# Antibody Fv substitutions against OmpR

The starting design is an antibody Fv modelled against the bacterial transcriptional regulator OmpR. Structures and binding effects throughout are inferred by computation, not observed.

Target: MITLGGSDYRTLQALVMHPHRPLSRDFLLDCAFGRHGAANDRAIDVCISRLRAHLDTRARPSPLIRTVRNEGYMLAADVVSVSV

Starting design: VH: EVQLQESGPSLVKPSQTLSLTCSVTGDSIRILLLSWIRKFPGNKLEYMGYIFIEGYTNYHPSLKSRISITRDTSKNQYYLQLNSVTTEDTATYYCASPAGIVWGAGTTVTVSS VL: DIVLTQSPATLSVTPGDSVSLSCRASQSIDDFLHWYQQKSHESPRLLIKYASESLSGIPSRFSGSGSGTDFTLSINSVETEDFGMYFCQQALNPPPTFGGGTKLEIK

The predicted pose of the binder on its target:
Amino acid sequence: MITLGGSDYRTLQALVMHPHRPLSRDFLLDCAFGRHGAANDRAIDVCISRLRAHLDTRARPSPLIRTVRNEGYMLAADVVSVSV
Amino acid sequence: EVQLQESGPSLVKPSQTLSLTCSVTGDSIRILLLSWIRKFPGNKLEYMGYIFIEGYTNYHPSLKSRISITRDTSKNQYYLQLNSVTTEDTATYYCASPAGIVWGAGTTVTVSS
Amino acid sequence: DIVLTQSPATLSVTPGDSVSLSCRASQSIDDFLHWYQQKSHESPRLLIKYASESLSGIPSRFSGSGSGTDFTLSINSVETEDFGMYFCQQALNPPPTFGGGTKLEIK
Repeated sequence: MITLGGSDYRTLQALVMHPHRPLSRDFLLDCAFGRHGAANDRAIDVCISRLRAHLDTRARPSPLIRTVRNEGYMLAADVVSVSV
Repeated sequence: EVQLQESGPSLVKPSQTLSLTCSVTGDSIRILLLSWIRKFPGNKLEYMGYIFIEGYTNYHPSLKSRISITRDTSKNQYYLQLNSVTTEDTATYYCASPAGIVWGAGTTVTVSS
Repeated sequence: DIVLTQSPATLSVTPGDSVSLSCRASQSIDDFLHWYQQKSHESPRLLIKYASESLSGIPSRFSGSGSGTDFTLSINSVETEDFGMYFCQQALNPPPTFGGGTKLEIK
């Protein structure tokens, strides 16, 4: 098991709880850093980049975390593609 | 379709460890996240925690010191272990897929002397 | 933890009636609210996700509305198979929490 830092862990938690639902950068920032955090959109992009590095090396031909243009990020979970 | 089924003892004595198994069957059974949820007498539901495919877990804060959720990928099984149980842990225990789309049938556990 | 308050605790109706079940959150949860049905001796069944999103296989008489703190599950023309427990669940802040439920029973 790979150990994640606090903000990366909270970003992953948000994504896995909402498979196939695009989550906005603002929503993910709130989840990862809290409503009183000073982090900007680039902070969440860095979290996503680190998560992709951890997850996609173990993954399938396609990425688990997808960018949805103008909407944010989405977990494209295999469990949904397997008719859950 | 994916099916979930809980199994384990129906009676556990106080101070013992409750151990339950969730067995997963169906087409292409690669569940990324598996949750455990319990329903107390009186219809109160409590989300206990989950495990993600990389082994990441998240637990309800009130259970964190005594809960463990694990999996065996070779058997397509997920496990709940709850240590030091009391009568307040008497409940029906369910495993469920993400967003609660698929639930197991549930298994009722009574904690009693 | 986000507390969800469901009302009424019990709702007695005759088949054919239309009803509304209330769920109120202790703080804004945007649309991150799900509705479940649980009949006697059955597992919970997801009816509505994200406040108002319908699901395949769920009768169209079930609909959800609301956002923020006040949410409603509506059942248009209750059928005999609809009697049972109804729960709301918030999905914004871990851990997910459930309301105390509304029992829908025959009058």

Numbering is sequential along each chain. Binder residues are marked VH or VL; all others belong to the target.

VH L33, Y50 and F52 rest on the helix bearing L12, Q13, V16 and M17. On the adjoining loop, VL Y50 and the VL A91 backbone hydrogen-bond to H18, while VL D31 forms a salt bridge with R21. VL F32 lies against H18, R21 and F27.

## Step 1: VH N to M at position 58; VL F to R at position 32

With these substitutions, the complex is predicted to form far less readily, and no reliable pose emerges. Methionine gives up the VH N58 hydrogen bond to Y9, and arginine may be repelled by R21.

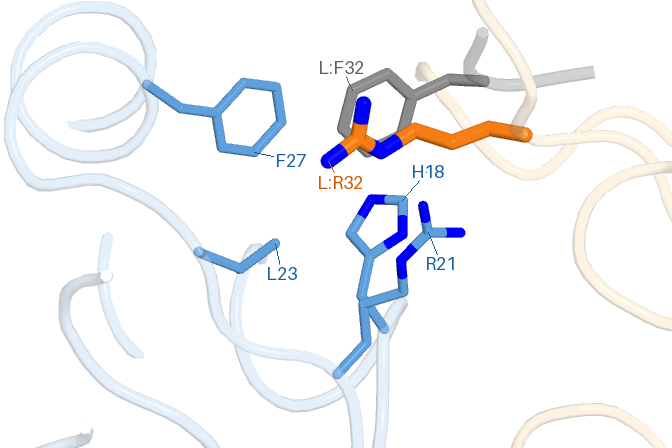
VL F to R at position 32 near H18, R21 and F27, with old side chains gray, new ones orange and target residues blue. Here and below, any dashes link polar atoms that lie close in one sampled model; the discussion ignores those that don't recur across predictions.

## Step 2: VH I to L at position 101; VL F to V at position 32

In this model, the pair leaves the binder worse at binding, with an uncertain pose. VH I101 has no steady contact to lose, so the missing VL F32 ring is the likelier cause.

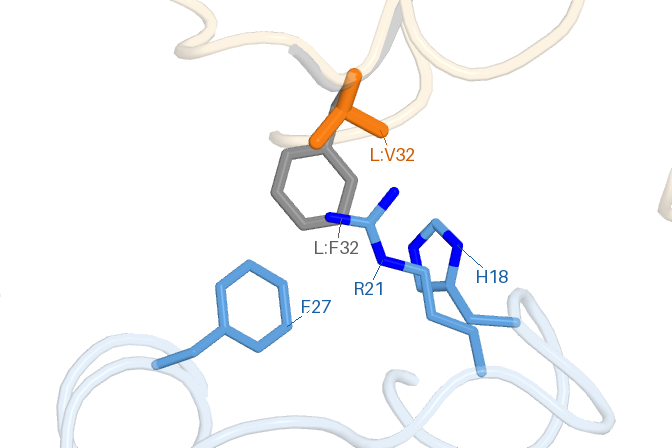
VL F to V at position 32, overlaid on the earlier pose near H18, R21 and F27.

## Step 3: VH I to M at position 31; VL F to T at position 32

With these changes, predicted binding weakens. VH M31 only grazes V79, where isoleucine packs. VL T32 keeps H18 but loses R21 and F27, probably because it is too short.

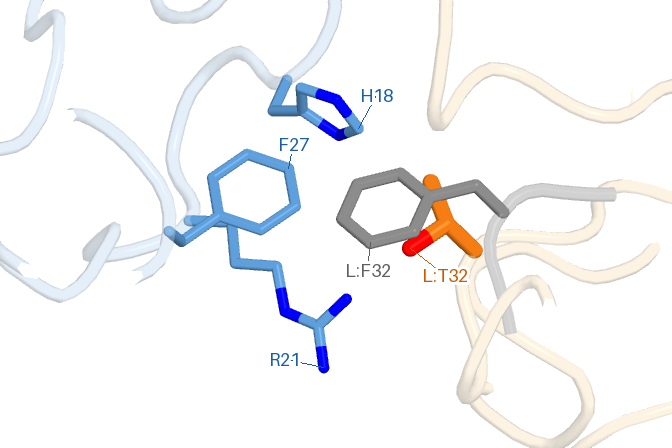
VL F to T at position 32 near H18, R21 and F27.

## Step 4: VH L to F at position 33, Y to N at 50, E to F at 54; VL D to E at position 31

This form is predicted to perform better and becomes the working design. Where glutamate hardly touches the target, VH F54 packs against I2, L4, L12, H54 and L55. Covering this largely hydrophobic patch plausibly helps, although no substitution is isolated.

VH F33 adds M17 to its V16 contact, while VH N50 gives up the tyrosine's helix contacts. VL E31 keeps the R21 salt bridge, and VL E53 gains another.

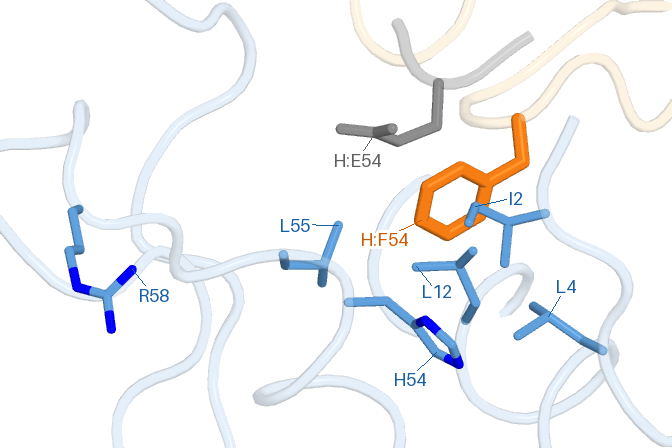
VH E to F at position 54 near I2, L4, L12, H54 and L55.

## Step 5: VH L to D at position 32, F to Y at 33; VL E to L at position 31, Y to Q at 50

The modelled binder greatly underperforms the working design and has no dependable pose. VH D32 puts a negative charge where leucine touches L75 and acidic D78. The VL changes remove an R21 salt bridge and the ring against H18. Any of these could contribute.

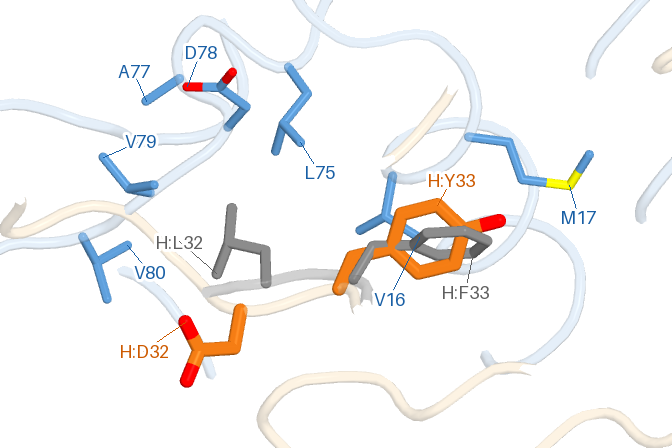
VH L to D at position 32 and F to Y at 33, overlaid on the earlier pose near V16, M17, L75 and D78.

## Step 6: VL F to Y at position 32, L to D at 92

With this pair, the complex is expected to form far less readily, and its pose is unresolved. Both original residues pack on F27, whose nonpolar ring probably suits neither an added hydroxyl nor a carboxylate.

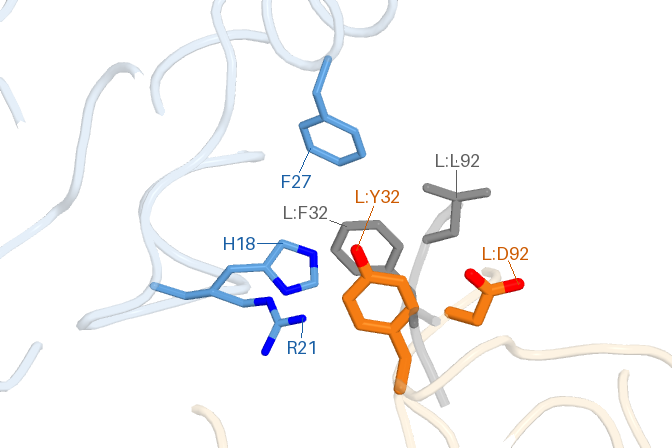
VL F to Y at position 32 and L to D at 92 near H18, R21 and F27.

## Step 7: VH S to W at position 28; VL F to W at position 32, Y to E at 50, P to W at 94

In this model, the set leaves the binder much worse at binding, without a trustworthy pose. Three tryptophans may crowd the interface, and VL E50 removes the tyrosine that holds H18.

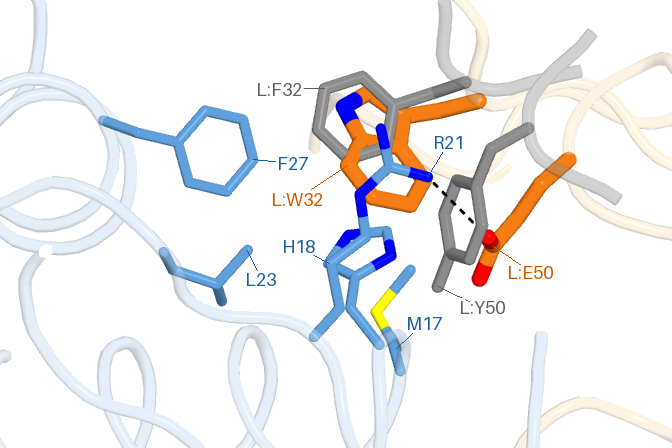
VL F to W at position 32 and Y to E at 50 near H18, R21 and F27.

## Step 8: VH R to T at position 30, F to E at 54, G to Y at 55, Y to I at 56

With these substitutions, predicted binding weakens sharply, and the pose shifts. VH T30 keeps the backbone bond to V80, and VH Y55 reaches I2. VH E54 trades its hydrophobic patch for an R60 salt bridge, while VH I56 loses the tyrosine's hydrogen bonds to the I2 and L4 backbone. The losses apparently dominate.

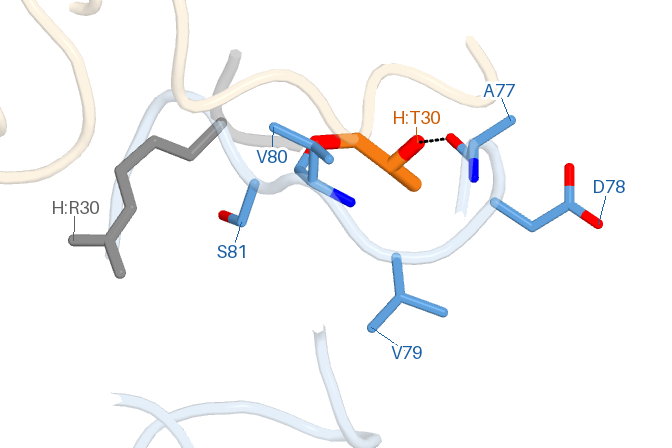
VH R to T at position 30 near V79, V80 and S81, with the old binder overlaid on the new pose.

## Step 9: VH F to Y at position 33, I to E at 53

This form is predicted to perform worse than the working design. In a shifted pose, VH Y33 hydrogen-bonds to Q13 but loses M17. VH E53 abandons L12 and only brushes L55, suggesting that charge suits these leucines poorly.

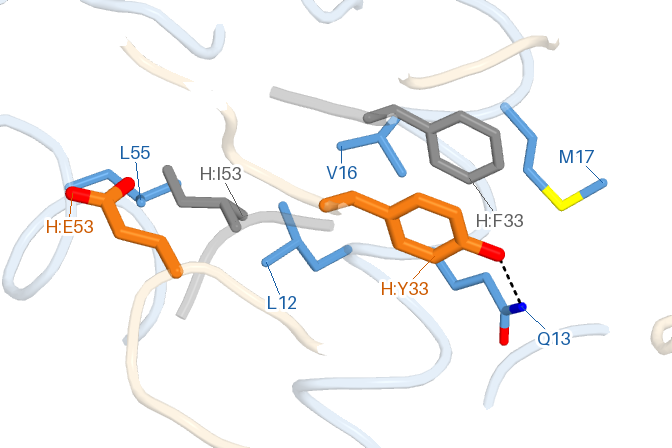
VH F to Y at position 33 and I to E at 53 near L12, Q13, M17 and L55.

## Step 10: VH F to Y at position 54; VL E to T at position 53

The modelled binder underperforms the working design. VH Y54 retains only I2 and L55, perhaps because its hydroxyl fits the patch poorly. VL T53 also forfeits an R21 salt bridge, so either change could be responsible.

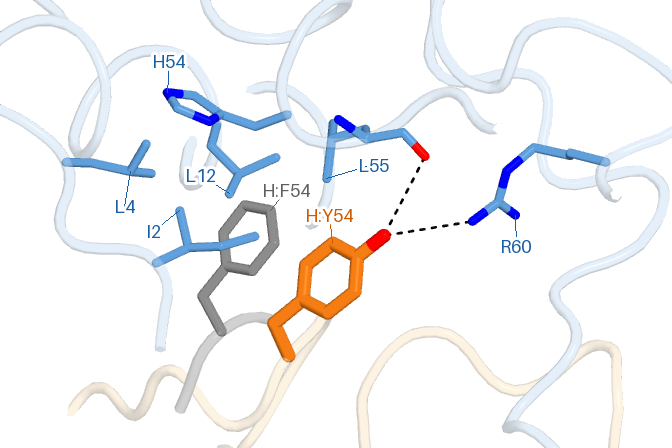
VH F to Y at position 54 near I2, L4, L12, H54 and L55.

## Step 11: VH I to S at position 29, F to M at 33

With this pair, the complex is predicted to form more readily, and the variant becomes the working design. VH S29 gives up V79, while VH M33 keeps V16 and M17. The pose shifts, bringing VH L32 and P98 onto V16, taking VH F52 off it and parting VH R30 from like-charged R60. The benefit may lie in this reseating.

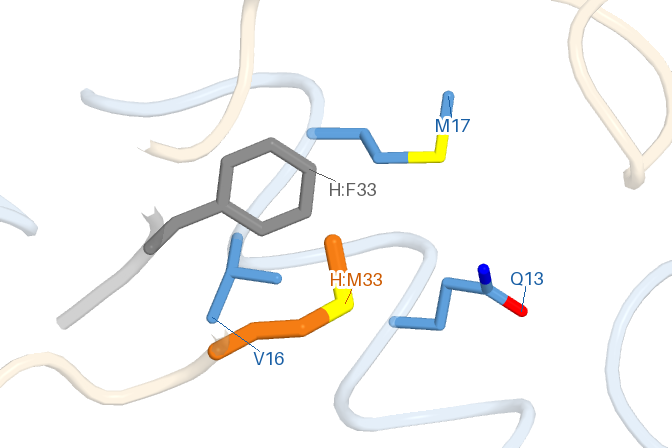
VH F to M at position 33 near Q13, V16 and M17.

## Step 12: VL E to D at position 31, L to Y at 92

In this model, the pair leaves binding about the same and is not retained. VL D31 still pairs with R21, and VL Y92 still packs on F27, so both roles seem preserved.

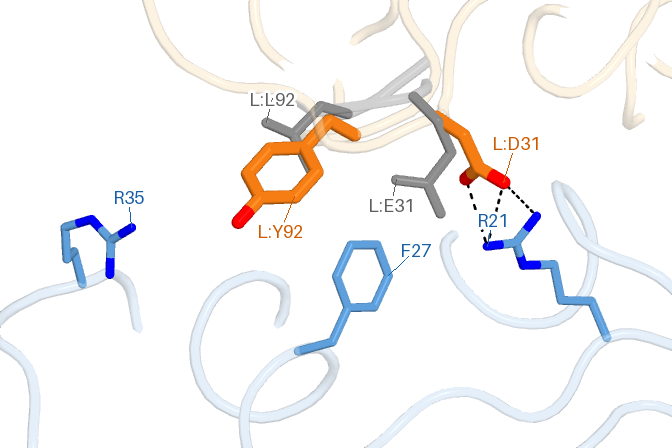
VL L to Y at position 92 and E to D at 31 near R21, F27 and R35.

## Step 13: VH P to T at position 98; VL L to Y at position 92

With these changes, predicted binding weakens, although VL Y92 adds a hydrogen bond to R35. VH T98 keeps V16 but loses V79. Since the tyrosine appears tolerated in step 12, suspicion falls on the threonine.

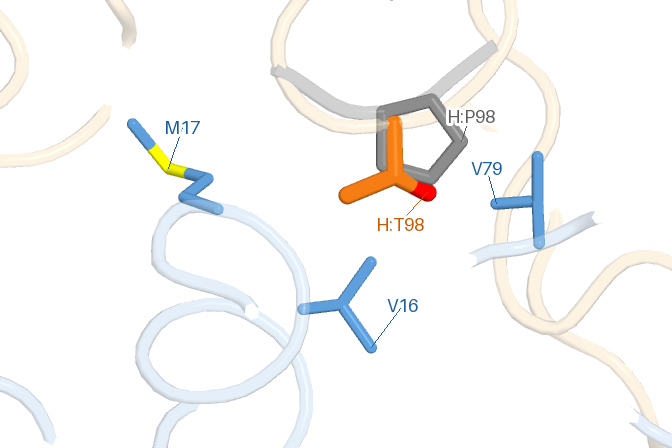
VH P to T at position 98 near V16, M17 and V79.

## Step 14: VH P to T at position 98; VL A to T at position 91

This form is predicted to perform far worse than the working design. VL T91 touches M17 but loses the backbone hydrogen bond to H18. VH T98 keeps both V16 and V79 here, so any cost of replacing proline may involve loop rigidity more than packing.

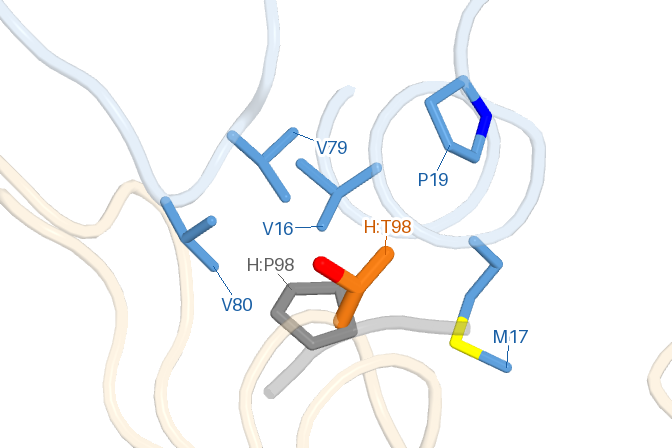
VH P to T at position 98 near V16, P19 and V79.

## Step 15: VH S to D at position 29; VL Y to K at position 50

The modelled binder greatly underperforms the working design. VH D29 gains contacts from S81 to S83, but VL K50 loses H18 and scarcely meets R21. Losing the ring and its hydrogen bond, with positive charge added near arginine, probably outweighs the gain.

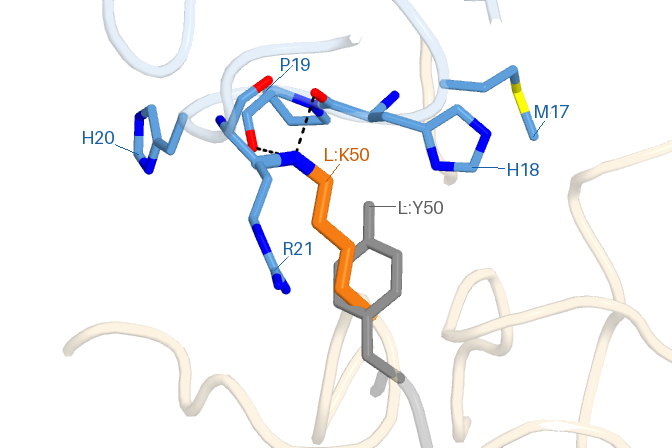
VL Y to K at position 50 near H18 and R21.

## Step 16: VL F to G at position 32, P to Q at 94

With this pair, the complex is expected to form far less readily. VL Q94 hydrogen-bonds to Q13, but VL G32 makes no steady contact. Both bonds to H18, from VL Y50 and A91, also disappear, suggesting that the phenylalanine supports its neighbours.

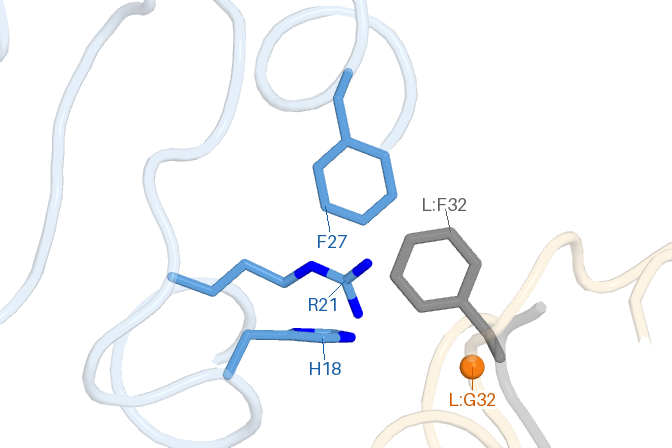
VL F to G at position 32 near H18, R21 and F27.

## Step 17: VH S to G at position 29, S to R at 97

In this model, the pair leaves the binder better at binding and is carried forward. Where serine only grazes V80, VH R97 forms a salt bridge with D78. VH G29 makes little contact, but VH R30 and L32 gain backbone hydrogen bonds to V80 and D78, respectively. Glycine's flexibility may let the loop settle, though the two effects are not separated.

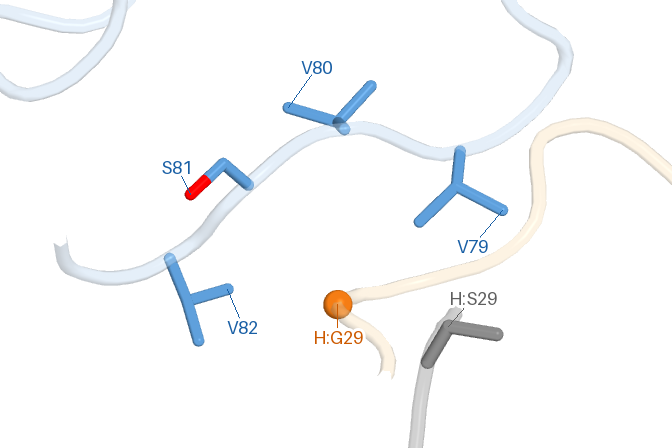
VH S to G at position 29 near V79, V80, S81 and V82.

## Final design

The step 17 design is the best overall, with a confidently modelled interface and far better predicted binding than the start. It carries VH G29, M33, N50, F54 and R97, plus VL E31.

Final design: VH: EVQLQESGPSLVKPSQTLSLTCSVTGDSGRILMLSWIRKFPGNKLEYMGNIFIFGYTNYHPSLKSRISITRDTSKNQYYLQLNSVTTEDTATYYCARPAGIVWGAGTTVTVSS VL: DIVLTQSPATLSVTPGDSVSLSCRASQSIDEFLHWYQQKSHESPRLLIKYASESLSGIPSRFSGSGSGTDFTLSINSVETEDFGMYFCQQALNPPPTFGGGTKLEIK

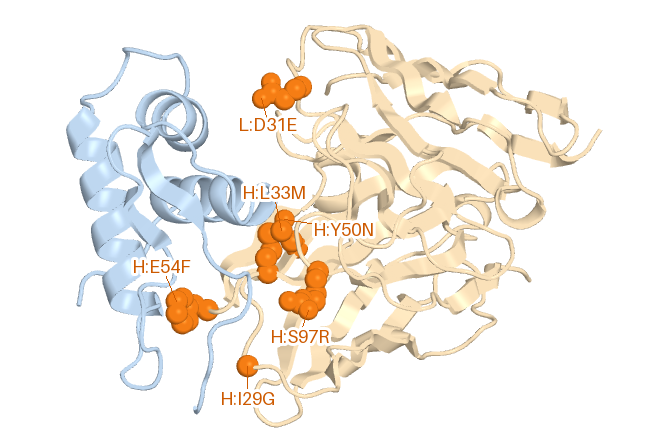
The final complex, with the target pale blue, the binder pale orange and side chains that differ from the start as orange spheres.

## What the target wants

Because substitutions come in groups, individual preferences remain inferences. The predictions favor nonpolar VH side chains: F54 against L4, H54 and L55, F52 along the helix, and L32, M33 and P98 around V16. At the D78 to V82 stretch, they favor backbone pairing, a small residue at VH 29 and arginine at VH 97 opposite D78.

Around H18, R21 and F27, they favor VL F32, Y50 and A91, acidic residues at VL 31 and 53, and leucine or tyrosine at VL 92. Every variant replacing VL F32, VL Y50 or VH P98 fares worse in the model. The predictions also argue against positive charge near R21, acidic residues on hydrophobic patches, and trading established packing for an extra polar contact.